Editing a nanobody against an OTU domain-containing protein

The target is an OTU domain-containing protein from Panagrolaimus: MVVEPEGKSMVTFYTTGDGNCGYRSLSTLLTGVEDYHWHIRLKIYEYISYNGENIYGIRSAELAREYYVKYQHLLNVPPQPVNQDLYAGNDDFYALADMLECNIYTYTPDPLPSYPNVNSHFKDNIKINGAPTLFLMYLNNNHYEPIISFQ

The starting nanobody, numbered sequentially along its chain, is: QVQLQESGGGSVQAGGSLKLSCAASGRTSSNYDMGWFRQAPGQDREFVATIWVLGATFYADSVKGRFTISRDNAKNTGYLQMNSLKPEDTAVYYCAAALNLLEGRPIGRVYWGQGTQVTVSS

Structure prediction before any mutation:
């Protein structure tokens, strides 16, 4: 079950708009800086590659393994813009939530009328009270920012 | 729960080598990143090296080129080969396991070993 926080305004942190913004948002929420976005991406690929049957599926374990091998070397170079094939998606959020035993909630402040249920809640661990939740804002149908506080 | 048992510590002359081992046991221990941290008297515990499940490695700058982390997933055991040891490497070395170690920054629950003493004499 997904609910908007009790009338509080959401404060986000800007993320670089280079196609890595979902992972940059996750890095900011987990570490306080966006700089570990490539590490988090590769860790998610690693996790899916050996646990893929647990992941709701746009990507198979085999594809995640191929991406892990293909892109592992990029841990050692400055980050580059990526194309849409590498954007964070539902499988990546489910995998991270599963790996960290947390919830991930995405909020869309201005949903399109033809897609009113674009808010997403990945791994709602209702029976485990107190599981942490990572909150992201999905803007302009193409960009994530971390929600860092509610005011 | 994951349990970690370190071995391989001891005393060595400067310039010498030691190999530490960390045997992991418990449910799903093969899914864990493994790392080594160390703590000298009067100092905070500091990151030494991390190895991910599929083999990506990360090192503290102070040990790059001298230490090598490795793992044997069939044995659920991690290793730290320490070469060209210096007196400054003297510390208690702790094995760590976590589902996610980002260059020594653990995310989520971390399991620790009891530590093994490494002493490097000049």
């Amino acid at each position: 079950m997904v609910v908007e926080p009790e009338g509080k305004s959401m404060v986000t942190f800007y993320t670089t708009g280079d196609g890595n913004c979902g992972y940059r948002s996750l890095s900011t929420l987990l570490t306080g800086v966006e700089d570990y976005h490539w590490h988090i991406r590769l860790k998610i690929y690693e996790y899916i590659s050996y646990n893929g049957e647990n992941i709701y599926g746009i990507r198979s374990a085999e594809l995640a393994r191929e991406y892990y091998v293909k892109y592992q070397h990029l841990l050692n170079v400055p980050p580059q813009p990526v194309n849409q094939d590498l954007y964070a998606g539902n499988d990546d959020f489910y995998a991270l939530a599963d790996m960290l035993e947390c919830n991930i909630y995405t909020y869309t402040p201005d949903p399109l009328p033809s897609y009113p249920n674009v808010n997403s809640h990945f791994k709602d661990n209702i029976k485990i009270n107190g599981a942490p939740t990572l909150f992201l804002m999905y803007l302009n149908n193409n960009h994530y920012e971390p929600i860092i506080s509610f005011q | 729960q994951v349990q970690l048992q370190e071995s391989g510590g001891g005393s060595v002359q400067a310039g010498g080598s030691l190999k530490l081992s960390c045997a992991a046991s418990g449910r799903t221990s093969s899914n864990y990143d493994m790392g080594w941290f160390r703590q000298a008297p009067g100092q905070d515990r500091e990151f030494v090296a991390t190895i991910w499940v599929l083999g990506a490695t990360f090192y503290a700058d102070s040990v790059k080129g001298r230490f090598t982390i490795s793992r044997d997933n069939a044995k659920n055991t991690g290793y730290l080969q320490m070469n060209s040891l210096k007196p400054e490497d003297t510390a208690v070395y702790y094995c760590a396991a976590a589902l996610n170690l980002l260059e020594g920054r653990p995310i989520g629950r971390v399991y620790w070993g009891q530590g093994t003493q490494v002493t490097v004499s000049s």

All structures and binding effects described here come from computation rather than experiment.

Trial 1. L54F/G55T/N100E ranks far below the starting nanobody, which remains the working design. Before the edits, binder L54 in CDR2 rests against target E46, R65 and Y68, binder G55 grazes target Y68, and binder N100 in CDR3 lies against target K43. The variant cannot be placed reliably on the target, so its contacts are unknown, and no single edit can be blamed.

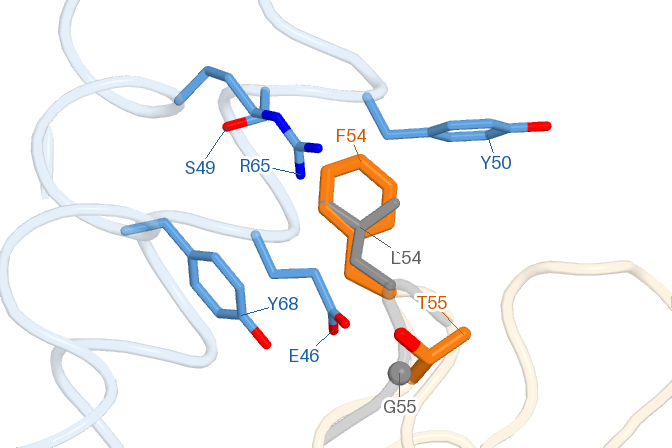
L54F/G55T is shown near target E46, Y50, R65 and Y68, with old side chains gray, new ones orange and target residues blue. In every panel, a dashed line is a polar contact in that particular model; a bond that most other predictions lack is treated as absent in the text.

Trial 2. L54S is predicted to impair binding severely, and no dependable complex emerges. Binder L54 hydrogen-bonds to target E46 through its backbone, which serine could also do. The likelier loss is therefore leucine's nonpolar bulk, since a small polar side chain cannot cover the same surface around target Y68.

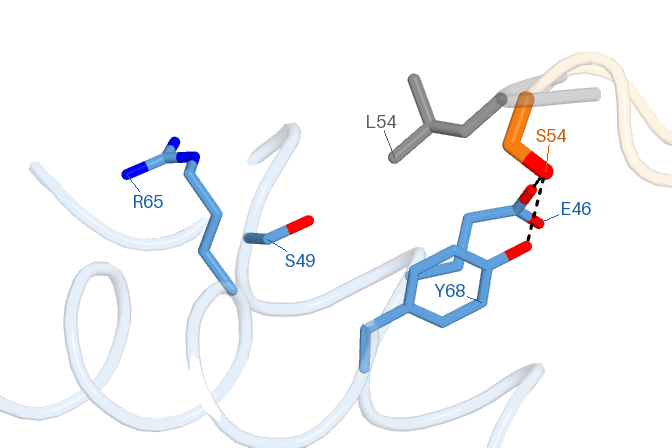
L54S is shown with target E46, S49, R65 and Y68.

Trial 3. L99P/R105P/I107L scores about level with the working design and is not kept. Binder P99 sits more firmly against target M99 than leucine does and gains a backbone hydrogen bond to target K43. Binder P105 touches target T31 and Y36 but lacks arginine's hydrogen bond to the T31 backbone. Binder L107 preserves the contacts with target L30 and L100, while binder L54 loses target R65. The gains and losses plausibly cancel.

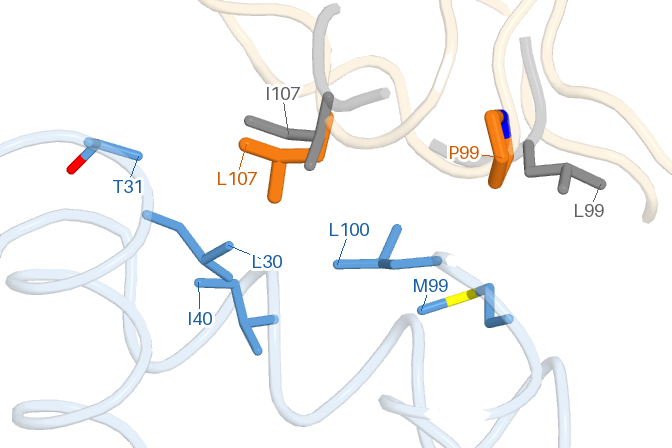
I107L and L99P are shown with target L30, T31, I40, M99 and L100.

Trial 4. L101I comes out ahead in the prediction and joins the working design. Neither leucine nor isoleucine at this CDR3 position touches the target consistently. Elsewhere, binder E103 loses its packing against target H39, and binder I107 loses target L30. The contacts do not explain the gain.

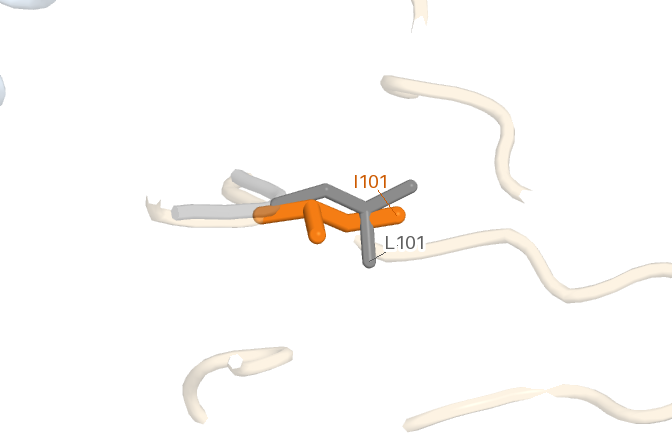
L101I is shown with no target residue near enough to draw.

Trial 5. D33Y/G55V ranks much worse than the working design. Binder D33 in CDR1 forms a salt bridge with target K43, while binder G55 only brushes target E46. Tyrosine removes the charge, and valine restricts a backbone that glycine leaves flexible. Either could explain why the variant finds no convincing placement.

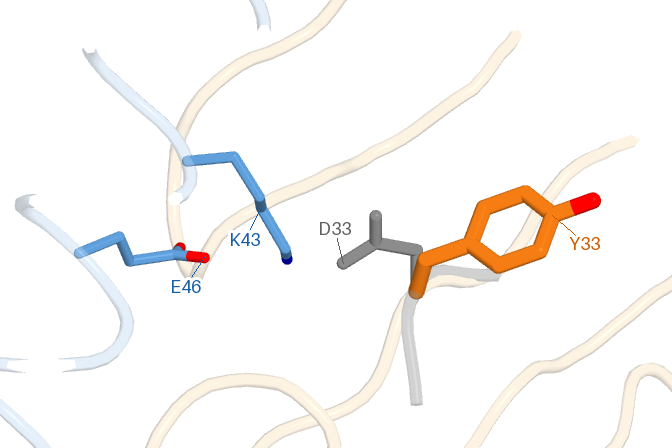
D33Y is laid onto the earlier design's pose beside target K43 and E46.

Trial 6. T28I/R105E/R109L scores far below the working design, with no trustworthy model of the complex. Of the original binder residues, only R105 has a lasting contact, lying against target T31 and hydrogen-bonding to its backbone. That makes the charge reversal a suspect, although this trial cannot separate the edits.

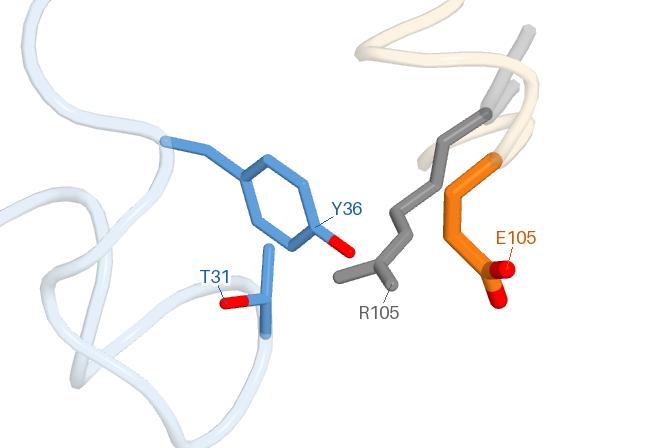
R105E is shown beside target T31 and Y36.

Trial 7. L54H/A56S/R105G falls far behind in the prediction, and its binding geometry is unresolved. Histidine puts a more polar ring where binder L54 now meets target E46, Y50 and Y68. Glycine removes the side chain that reaches target T31, and serine replaces binder A56, which only skims target Y68 and Q72. Disturbing CDR2 and CDR3 together may cost too much support.

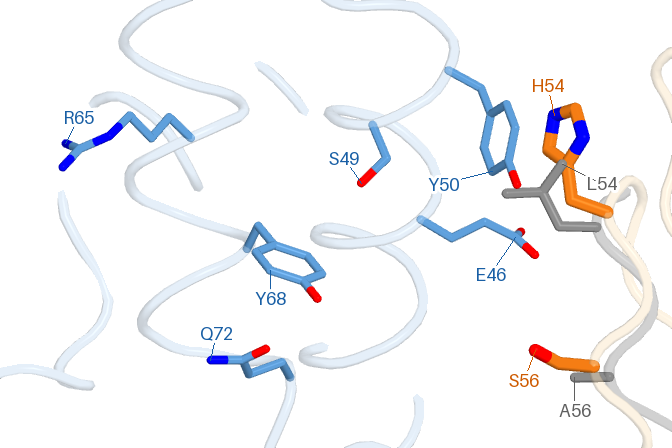
L54H/A56S is shown with target E46, Y50, Y68 and Q72.

Trial 8. W52L/V53A/R105P ranks far lower than the working design. Binder W52 in CDR2 spans target H39, L42, K43, E46 and Y68, whereas leucine reaches only L42 and K43. Binder A53 retains valine's backbone hydrogen bond to target E46 and its contact with target Y50, but binder P105 has no lasting partner. The nanobody also shifts, separating its F58 from target L75 and its L102 from target Y36 and I40. Losing the broad tryptophan ring is a plausible cause, though it is not isolated here.

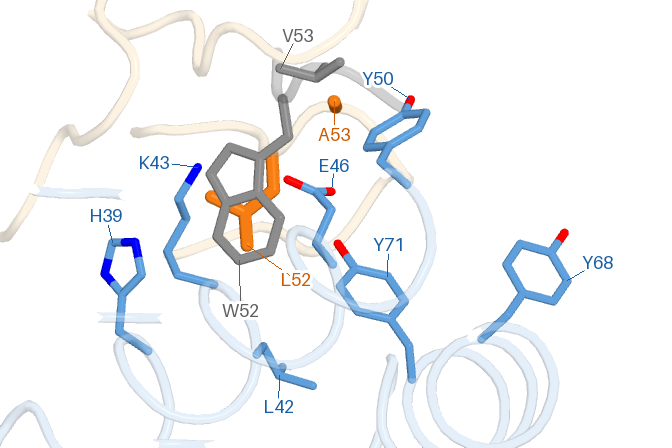
W52L/V53A is shown among target H39, L42, K43, E46, Y50 and Y68.

Trial 9. R105E alone is predicted to impair binding sharply, leaving no credible bound arrangement. Glutamate cannot donate the hydrogen bond that arginine offers the backbone of target T31, and it reverses the local charge. Either may matter in the loop as it stands, but a single substitution tests a residue only in its current surroundings.

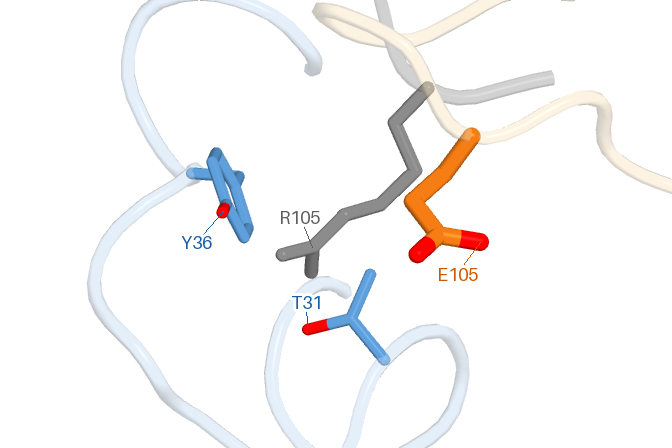
R105E is shown with target T31 and Y36.

Trial 10. N31L/L54W comes out far behind the working design and cannot be positioned with confidence. Binder N31 in CDR1 has only glancing contact with target Y50 and N51, while binder L54 fits against target E46, Y50 and Y68. Tryptophan may be too large for that space, although N31L could contribute.

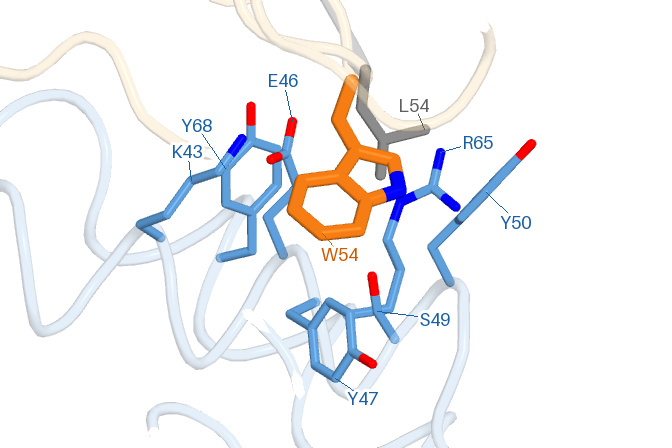
L54W is laid onto the earlier design's pose near target E46, Y47, Y50 and Y68.

Trial 11. With W52Y, the design ranks much lower and yields no reliable complex. Tyrosine is still aromatic, but its ring is smaller and carries a hydroxyl. Together with the leucine variant, this suggests that the target surface from H39 to E46, with Y68 alongside, needs the full breadth of tryptophan.

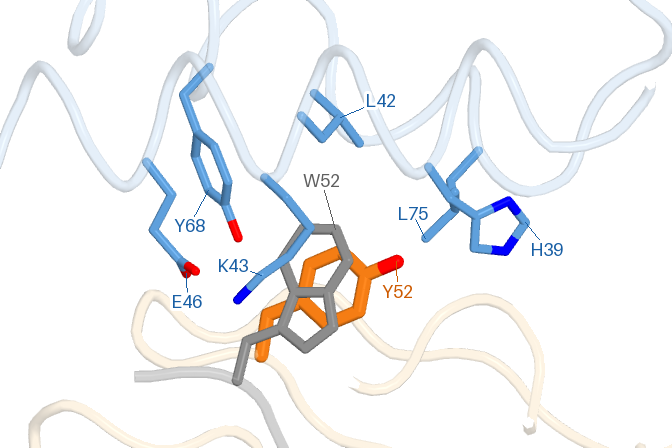
W52Y is shown with target H39, L42, K43, E46, Y68 and L75.

Trial 12. L54V scores far below the working design, and its placement is uncertain. Valine is nonpolar like leucine, but it is shorter and branches next to the backbone, so it may fall short of target Y50 and Y68. Given the serine and ring-bearing variants, binder position 54 seems to depend on shape as well as hydrophobicity.

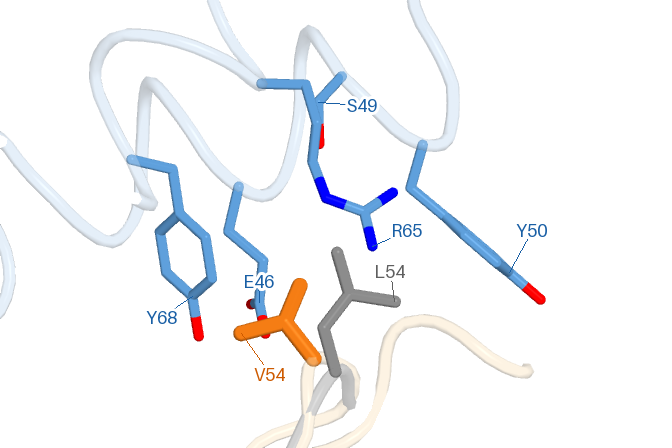
L54V is laid onto the earlier design's pose near target E46, Y50, R65 and Y68.

Trial 13. D33S ranks far worse, with no well-defined complex. Serine removes the possible repulsion between binder D33 and nearby target E46, but also gives up the salt bridge to target K43. Variants with small and large neutral residues here both fare badly, suggesting that the attraction outweighs the repulsion.

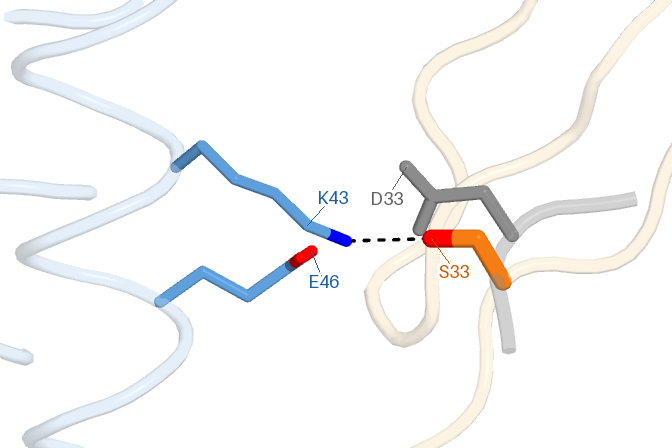
D33S is shown beside target K43 and E46.

Trial 14. N100G/R105E is predicted to improve binding, and both edits enter the working design. Binder G100 only brushes target K43, where asparagine had rested against it. Binder E105 lacks arginine's hydrogen bond but lies against target Y36 as well as T31. This variant differs from that of trial 9 only by N100G, so the glycine makes E105 acceptable, and the hydrogen bond is dispensable in this setting. Added flexibility may let CDR3 settle differently, though the effect of N100G alone is unknown.

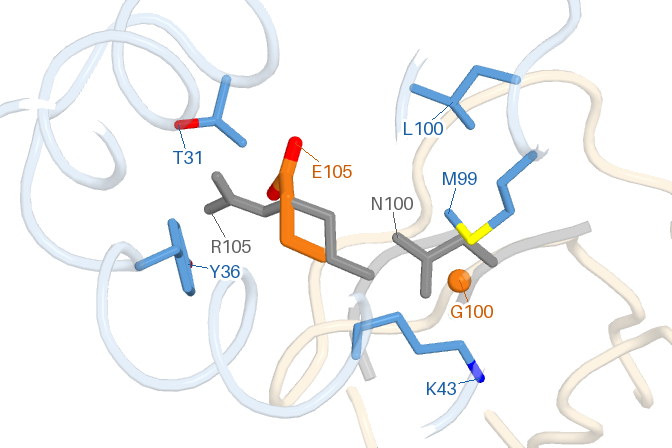
N100G/R105E is shown with target T31, Y36, K43, M99 and L100.

Trial 15. T28I/L102F/P106L ranks higher than the working design, and all three edits are kept. Binder F102 retains leucine's contacts with target Y36, H39 and I40 and extends to K43. Binder positions 28 and 106 have no lasting target contact before or after. Elsewhere, binder N31 gains a hydrogen bond to target Y50, while target H39 loses its packing with binder F58 and its hydrogen bond with binder E103. The phenyl ring may cover this patch better, but the credit belongs to the edits as a set.

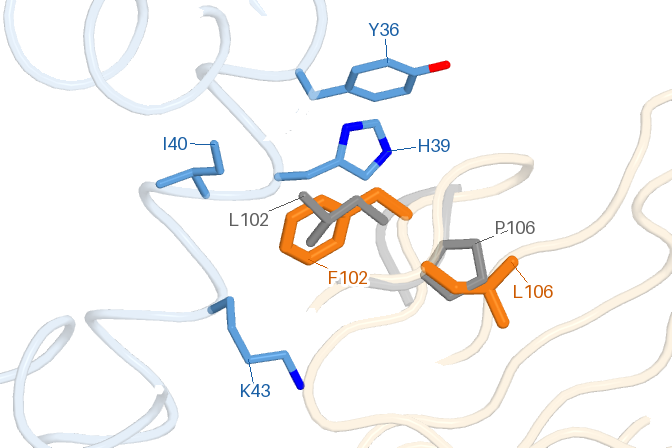
L102F/P106L is shown with target Y36, H39, I40 and K43.

The best design overall carries T28I/N100G/L101I/L102F/R105E/P106L, ranks far above the start and has a confidently predicted interface: QVQLQESGGGSVQAGGSLKLSCAASGRISSNYDMGWFRQAPGQDREFVATIWVLGATFYADSVKGRFTISRDNAKNTGYLQMNSLKPEDTAVYYCAAALGIFEGELIGRVYWGQGTQVTVSS

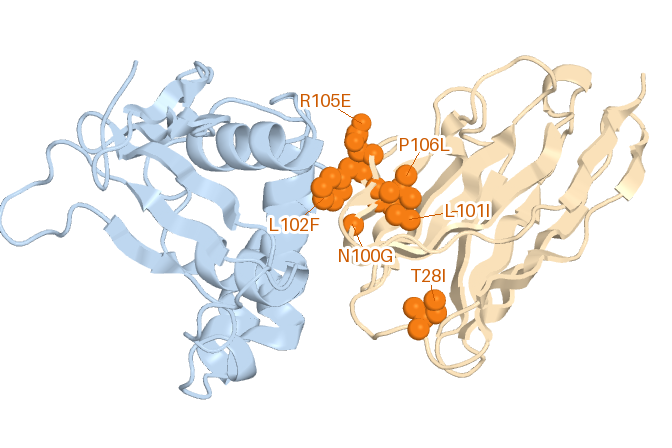
The final complex shows the target in pale blue and the binder in pale orange, with side chains that differ from the start as orange spheres.

The predictions favor a binder that keeps its CDR1 and CDR2 hold on the helical surface around target K43 and E46. That means aspartate at binder position 33 to pair with target K43, tryptophan at 52 to cover target H39, L42, K43 and E46, and leucine at 54 to fit among target Y50, Y68 and Y71. The backbones of binder V53 and L54 add hydrogen bonds to target E46.

CDR3 allows more change. Its favored combination has phenylalanine at 102 against target Y36, H39, I40 and K43, glutamate at 105 accompanied by glycine at 100, and nonpolar residues at 99 and 107 against target L100. Isoleucine at binder position 101 helps for reasons the contacts do not reveal. The predictions argue against neutralizing binder D33, shrinking W52, reshaping L54 even conservatively, or introducing E105 while N100 remains.